Editing a minibinder against a MarR family regulator

The target is a MarR family winged helix-turn-helix transcriptional regulator from Rhodobacterales: MTKRQEELVALIREIRNGFNRLKSVAEILHSDLEINPSMRAVLQALVIRAPQTVPEIAKAKGVSRQHVQKNMNALLEKRLIQAQGNPDHKRSGLYLPTPAGKKLFAEIQTREEAPMAELAEALATYDVAASVHLLARLNETIETMMEKGI

The starting binder has 94 residues: SDEEEEEAKQAIKNGALLYRAMRARARRLEAEGDPRAARARRYARVFGEHFISFALSKGYTFEEFLRRLKKYLSDDDLEDIREIYRAMRRRARR

The two are predicted to dock like this:
């Protein structure tokens, strides 16, 4: 195994370890809210950029359209998102957050302020932006490999 | 289920370590006279409230939760958690 391959193995291990820890923090902060992690991810995508379709969100998140549609339906039922309603809607399948959805996500962000402040201080001397770029490139590369059947 | 119980135990461990770090930061800022100390104490308290609520929602009694925290937290941090819980109970009864 080459040195670069060893470095990638270590990177992938750290991604998994970090995900597990962040999942724990999110469960602690948000377990009493009326939405689960999958619903929160879809709501977040729409709060950041709206309107969007199910295929757009599925591609961005790396999950199936069926998974996204299920969470969209749950969010619609709770009135946290809405379809873009008018005659144009019947061809687009566009969704956006409601005021209640935006408020709920703002509450989630407020709860996350404390651990985010701790992380920001602990990592003040690290180049976090470079890590974001590397991980984005990794995700793009994996997606391309999967589209070509590796 | 065994998987759900193991996930809750792991979340308690991870939450305890984060709470310990937040408390340590708050104490350091206070000892240094840093004006951010009050905010750091508030952050730790707010996180502590969510942490207690999480444990209770998973079926732990408060005493069971404290017993698990003893592996990770100092006696001072444990007493802070007790005080947060008492305050939460007073607000709920009001």
């Amino acid at each position: 195994m080459t040195k670069r391959q060893e470095e990638l193995v270590a990177l992938i291990r750290e991604i998994r370890n970090g995900f597990n820890r962040l999942k724990s923090v999110a469960e602690i902060l948000h377990s009493d809210l009326e939405i689960n992690p999958s619903m929160r991810a879809v709501l977040q995508a729409l709060v950041i950029r709206a309107p969007q379709t199910v295929p757009e969100i599925a591609k961005a998140k790396g999950v199936s359209r069926q998974h996204v549609q299920k969470n969209m339906n749950a969010l619609l039922e709770k009135r946290l998102i809405q379809a873009q309603g008018n005659p144009d809607h019947k061809r687009s399948g566009l969704y956006l957050p409601t005021p209640a959805g935006k408020k709920l996500f703002a509450e989630i962000q407020t709860r996350e302020e404390a651990p985010m402040a701790e992380l920001a201080e602990a990592l003040a001397t690290y180049d976090v932006a470079a890590s974001v770029h590397l991980l984005a490139r990794l995700n793009e590369t994996i997606e391309t490999m999967m589209e070509k059947g590796i | 289920s065994d998987e759900e119980e193991e996930e809750a135990k792991q979340a308690i461990k991870n939450g305890a370590l984060l709470y310990r770090a937040m408390r340590a930061r708050a104490r350091r800022l206070e000892a240094e006279g840093d004006p951010r100390a009050a905010r750091a104490r508030r952050y730790a308290r707010v996180f502590g409230e969510h942490f207690i609520s999480f444990a209770l929602s998973k079926g732990y009694t408060f005493e069971e939760f404290l017993r698990r925290l003893k592996k990770y937290l100092s006696d001072d941090d444990l007493e802070d958690i007790r005080e947060i819980y008492r305050a939460m109970r007073r607000r709920a009864r009001r």

The site spans two mostly helical stretches of the target. One, from Asn20 to Asp32, carries the hydrophobic Val25, Ile28 and Leu29. The other, from Glu107 to Glu121, sets Ala114 and Pro115 between basic Arg111 and acidic Glu118 and Glu121.

On binder helix 1, Asn14 hydrogen-bonds to target Ser24, Leu18 meets Val25, Met22 meets Ala114, and Arg25 forms a salt bridge with Glu121. On helix 2, Tyr43 lies against target Ala114 and Ala117, while Phe47, His50, Phe51 and Phe54 gather around target Ile28 and Leu29. All structures and outcomes here are computed, not measured. Edits are made to the working design, the best binder so far.

The first design carries A21K and S57F, and with both included it is predicted to underperform the starting binder. On helix 1, Lys21 only grazes target Glu118, as alanine did. On helix 2, Phe57 rests against target Ser31 and Asp32, where serine hardly reached Ser31, but binder Leu18 loses target Val25. A ring laid on polar residues may be poor compensation for that hydrophobic contact.

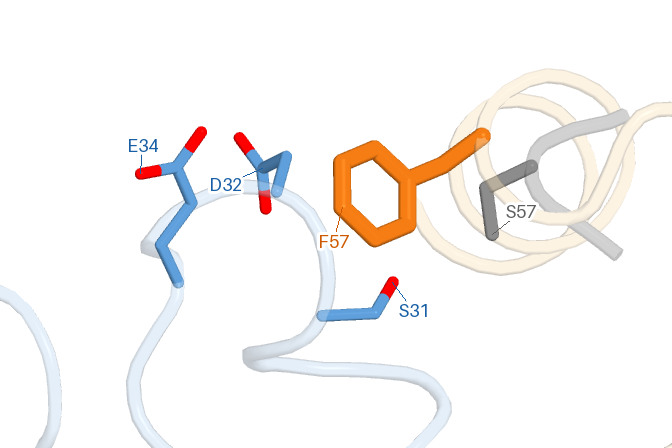
S57F beside target Ser31 and Asp32, with the old side chain in gray, the new one in orange and target residues in blue. These views use one predicted model apiece and draw its polar contacts as dashes; the text goes by what most predictions agree on, which may be fewer bonds.

E7K and R25H are evaluated together, and the computed call is strongly unfavorable. On helix 1, Lys7 gives up the faint contact glutamate had with target Lys23. His25 stays against target Glu118 and Glu121, but a hydrogen bond replaces the salt bridge to Glu121. A shorter, mostly neutral side chain probably suits this acidic patch less well, though the two edits are not separated.

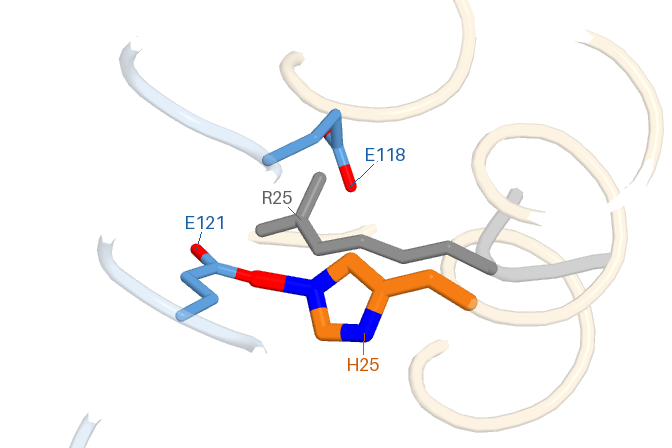
R25H with target Glu118 and Glu121.

The Q10H and H50E pair seems to hurt predicted binding badly. Position 10 on helix 1 remains at the fringe of target Ser24. Glu50 gains a salt bridge with target Arg111 but loses the contact histidine made with Leu29, suggesting that covering the leucine matters more than pairing charges.

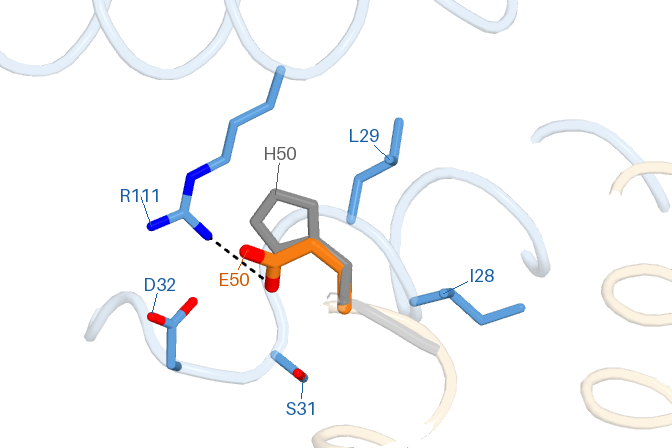
H50E among target Ile28, Leu29 and Arg111.

What is modeled next is Y43N with H50Y, and it appears to enhance binding. The smaller Asn43 keeps target Ala114 and lets go of Ala117. Tyr50 has the same target partners as histidine, Leu29 and Arg111, and its larger ring may cover them better. The contacts do not show which edit is responsible. Both enter the working design.

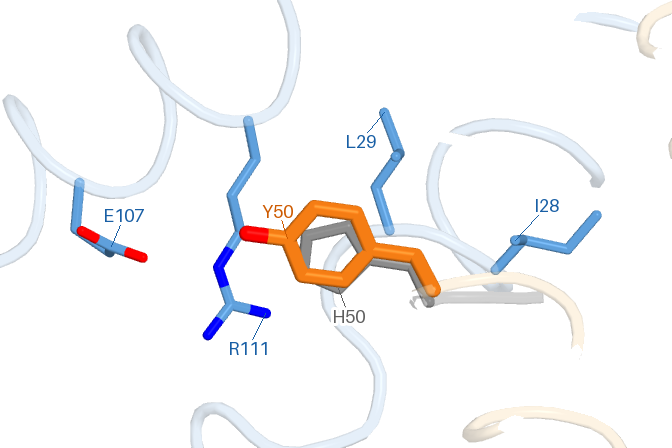
H50Y near target Leu29, Glu107 and Arg111.

When G15I and R36N are modeled, the complex is greatly destabilized. Before the edits, Gly15 on helix 1 sits just within reach of target Ile28, and Arg36 on helix 2 has a salt bridge with target Glu121. The edited binder cannot be placed reliably, so its contacts are unknown. One possibility is that isoleucine crowds a spot where glycine lets the helices approach closely.

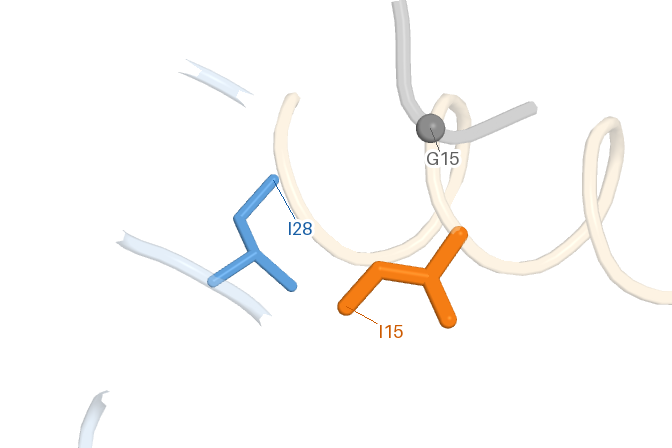
G15I next to target Ile28.

As long as A11V and S57R are both included, the binder is expected to outbind the working design. On helix 1, Val11 retains alanine's contact with target Ser24 and adds Ile28, extending the hydrophobic cover. Arg57 reaches target Asp32, whereas serine only brushed Ser31. A positive side chain plausibly suits that acidic neighbor, although no salt bridge appears. Both edits are kept.

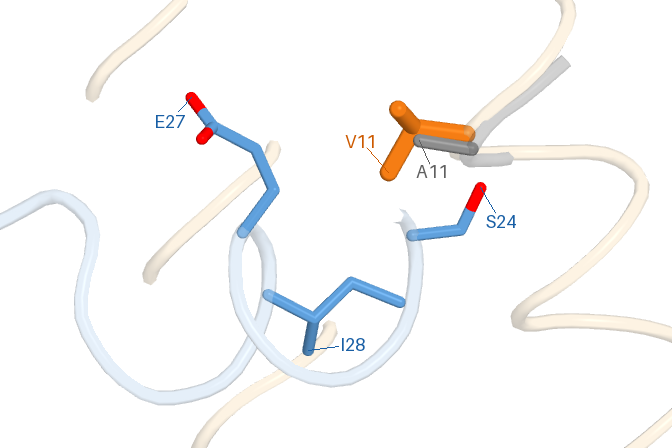
A11V with target Ser24, Glu27 and Ile28.

L18F and V46I are assessed for their effect on binding, and the prediction is favorable. Leu18 met only target Val25, while Phe18 spans Val25 and Pro115, linking the two stretches of the site. Aromatic rings often sit well against proline. Ile46 on helix 2 touches target Ala114 as valine did. The new proline contact is the more visible explanation, but either edit may contribute, and both join the working design.

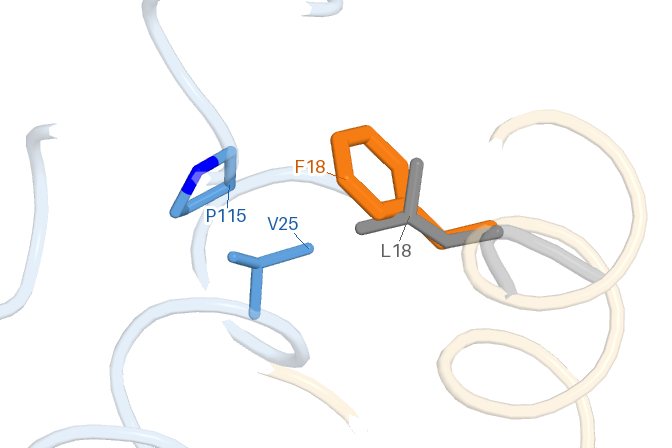
L18F with target Val25 and Pro115.

The M22K and F51M edits seem to weaken the modeled complex. Lys22 turns methionine's contact with target Glu118 into a salt bridge, and Met51 takes over the ring's contact with target Ile28. Elsewhere, binder Glu7 pairs with target Lys23, and binder Arg25 shifts its packing from Glu121 to Glu118. However, binder Asn43 no longer nestles against Glu118, nor Ile46 against Ala114. The added charge pairs apparently fail to make up for looser packing.

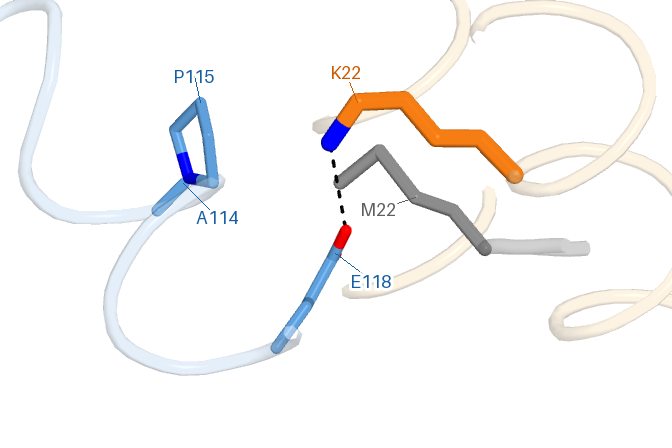
M22K near target Ala114, Pro115 and Glu118.

The design modeled here has F54L and R57H, and it appears to bind less well. Leu54 keeps phenylalanine's target neighbors, Glu27, Ile28 and Ser31, with less surface to offer them. Arg57 in the working design hydrogen-bonds to target Ser31 and lies along Asp32, whereas His57 simply leans on Ser31. A new salt bridge from binder Lys58 to target Glu27 does not rescue the design.

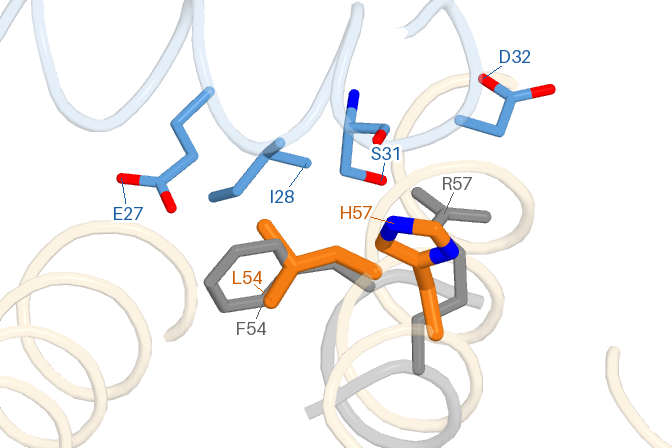
F54L and R57H facing target Glu27, Ile28, Ser31 and Asp32.

When R25E and Y50I are modeled, the complex is severely destabilized. Arg25 had salt bridges to both target Glu118 and Glu121. Glu25 has neither and scarcely reaches Glu118, as like charges would suggest. Ile50 holds target Leu29 and picks up Ile28 but leaves Arg111. Binder Arg57 does gain a salt bridge with target Asp32. Charge reversal is a likely cause of the drop, and losing the ring may add to it.

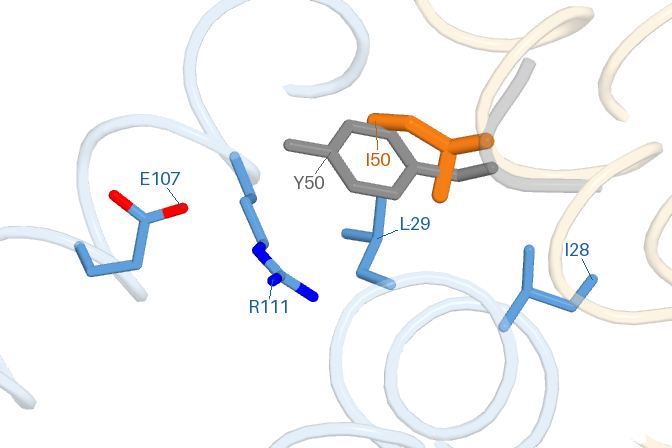
Y50I among target Ile28, Leu29 and Arg111.

With V11K and N43I included, the binder is predicted to fall far short of the working design. Lys11 stays by target Ser24 and trades Ile28 for a salt bridge with Glu27. Ile43 remains against target Ala114 and Glu118 but cannot make the hydrogen bond that Asn43 now offers Glu118. Binder Ile46 also loses target Ala114, and binder Phe54 loses Glu27. Again a new charge pair comes with lost packing.

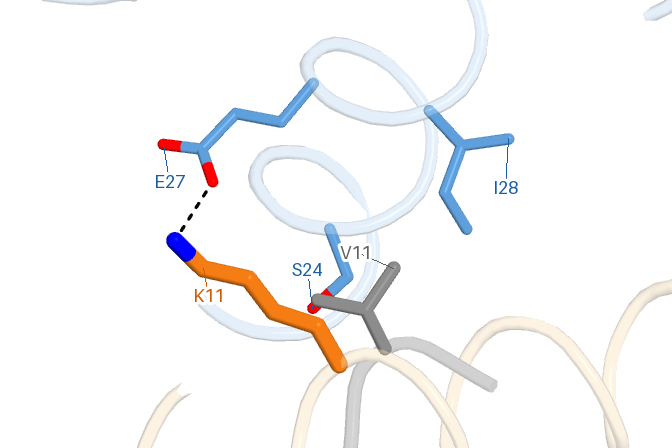
V11K with target Ser24, Glu27 and Ile28.

Q10S and F18Q are evaluated, and the computed call is unfavorable. Ser10 is as marginal to target Ser24 as glutamine was. Gln18 keeps target Val25 but loses Pro115, and binder Arg25 and Ile46 lose their packing against target Glu121 and Ala114, respectively. The likelier cause is the polar amide replacing a ring between two nonpolar residues.

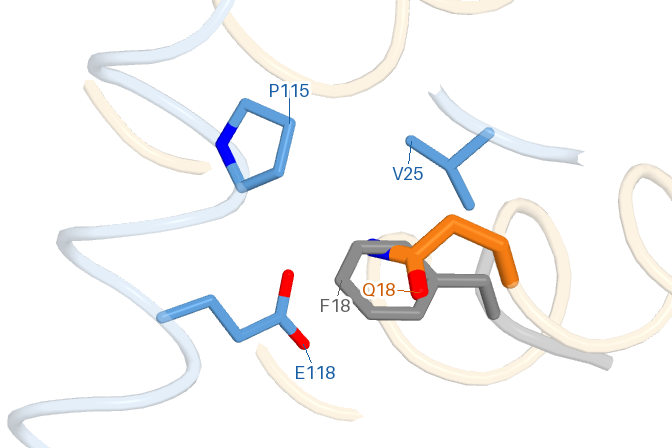
F18Q near target Val25, Pro115 and Glu118.

The R36E and F54Y pair seems to do little to predicted binding. Glu36 loses arginine's salt bridge with target Glu121 and finds no lasting partner. Tyr54 preserves the ring's contacts with target Glu27, Ile28 and Ser31, and binder Val11 adds one with Glu27. Unless the effects cancel, that salt bridge is dispensable and the hydroxyl tolerated. The working design stays as it is.

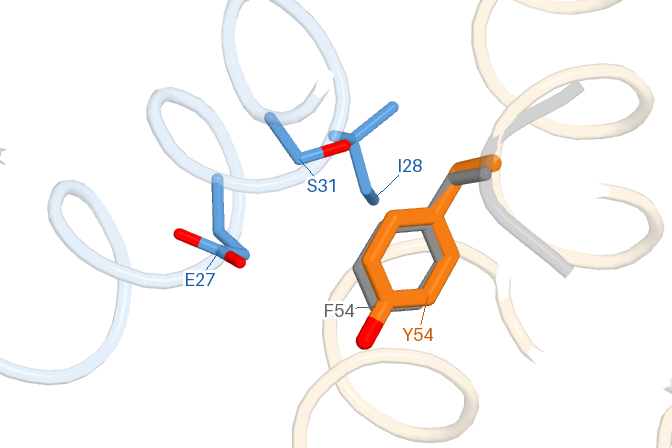
F54Y against target Glu27, Ile28 and Ser31.

What is modeled in this case is N43Y with R57S, restoring two starting residues, and it appears to impair binding. Tyr43 keeps target Ala114, regains Ala117 and hydrogen-bonds to Glu113, but gives up asparagine's bond to Glu118, which binder Arg25 now lies against. Ser57 loses both the hydrogen bond to target Ser31 and the contact with Asp32. This agrees with the earlier gains without isolating either position.

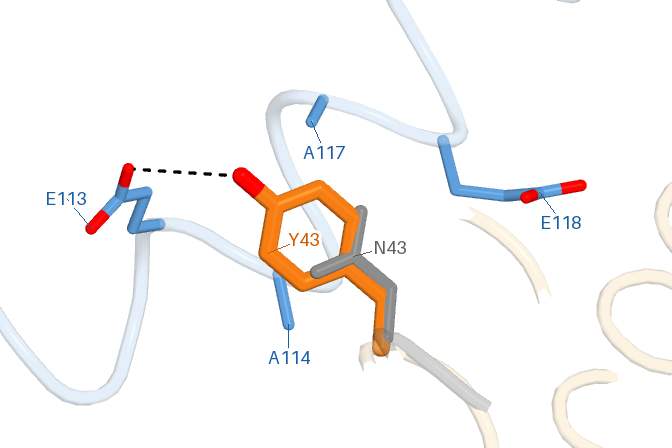
N43Y with target Glu113, Ala114, Ala117 and Glu118.

When F54R and R57Y are modeled, the complex loses stability. Arg54 keeps target Ile28 and Ser31 but, despite its charge, loses Glu27. Tyr57 covers target Ser31 and Asp32 without arginine's hydrogen bond. The site seems to prefer the ring at binder position 54, beside the target's isoleucine, and the arginine at 57, beside its polar loop.

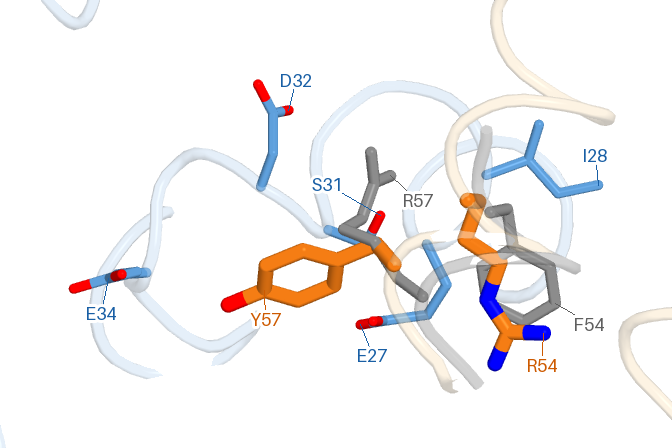
F54R and R57Y facing target Glu27, Ile28, Ser31 and Asp32.

As long as F18I and M22L are both present, the binder is expected to underperform the working design by a wide margin. Ile18 touches target Val25 but not Pro115, so hydrophobicity without the ring's reach may be insufficient. Leu22 meets target Glu118 as methionine did, yet binder Asn43 loses its packing against Glu118 and Ile46 comes away from target Ala114. The contacts do not fully explain so large a drop.

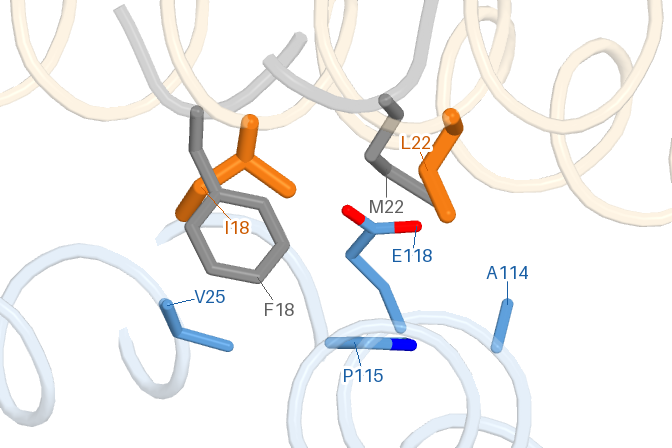
F18I and M22L near target Val25, Ala114, Pro115 and Glu118.

G15K and F54W are assessed together, and the prediction is strongly unfavorable. No dependable binding arrangement emerges, so there is nothing to compare with Gly15 near target Ile28 or Phe54 across Glu27, Ile28 and Ser31. Tryptophan may be too bulky. Still, the same uncertain placement followed G15I, which points toward a lack of room at position 15.

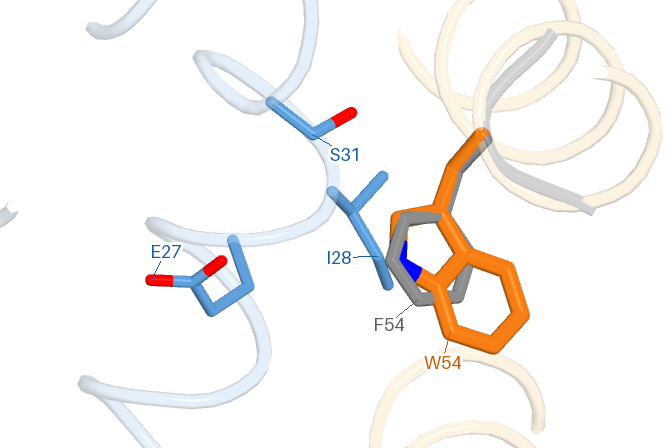
F54W laid onto the working design's pose, beside target Glu27, Ile28 and Ser31.

The M22I and Y50F edits seem to leave predicted binding about where it is. Ile22 keeps the contact with target Glu118, Phe50 keeps Leu29 and Arg111, and binder Arg39 gains a salt bridge with target Glu121. The ring at position 50 probably matters more than its hydroxyl. Neither edit is carried forward.

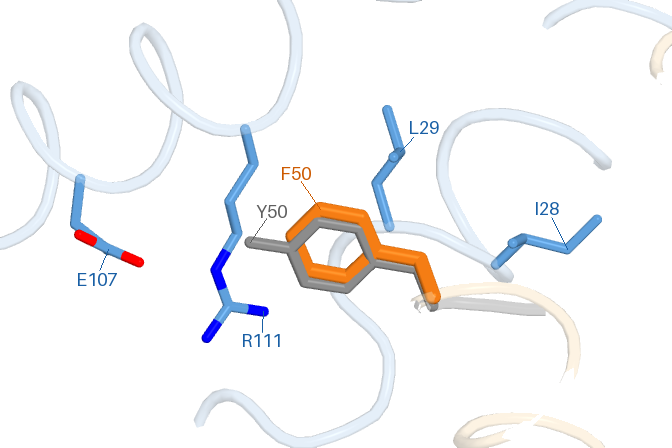
Y50F near target Leu29, Glu107 and Arg111.

The best design overall combines A11V, L18F, Y43N, V46I, H50Y and S57R. It is predicted to bind far better than the start, and its interface is modeled with confidence. Its sequence is: SDEEEEEAKQVIKNGALFYRAMRARARRLEAEGDPRAARARRNARIFGEYFISFALRKGYTFEEFLRRLKKYLSDDDLEDIREIYRAMRRRARR

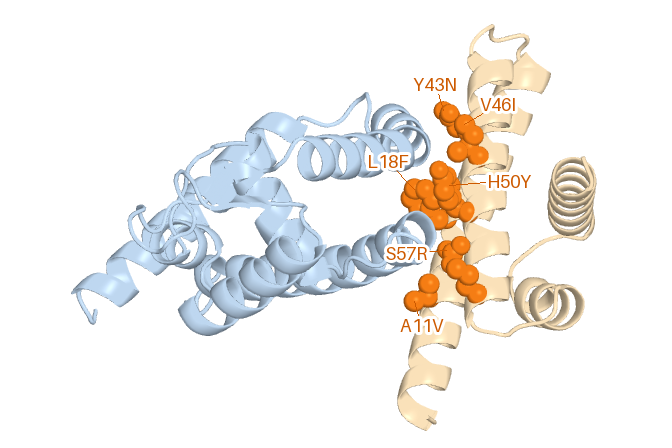
The whole final complex, with the target in pale blue, the binder in pale orange and side chains that differ from the start as orange spheres.

Because the edits come in pairs, preferences at single positions are inferences. The predictions favor a hydrophobic, largely aromatic binder face over target Val25, Ile28 and Leu29. Binder Val11, Phe47, Phe51 and Phe54 surround Ile28, a ring at position 50 spans target Leu29 and Arg111, and binder Phe18 links target Val25 to Pro115. Phenylalanine or tyrosine appears acceptable at 50 and 54. Binder Ile46 covers target Ala114, and methionine or isoleucine serves at position 22.

Around that core, the predictions favor binder Arg25 against target Glu118 and Glu121, Asn43 hydrogen-bonded to Glu118, and Arg57 reaching the target's Ser31 and Asp32. Binder Asn14, never edited, supplies a hydrogen bond to target Ser24 in both the starting and final designs. The predictions argue against a large side chain in place of binder Gly15, against removing the positive charge at 25 or the rings at 18, 50 and 54, and against gaining a salt bridge at the expense of hydrophobic contact.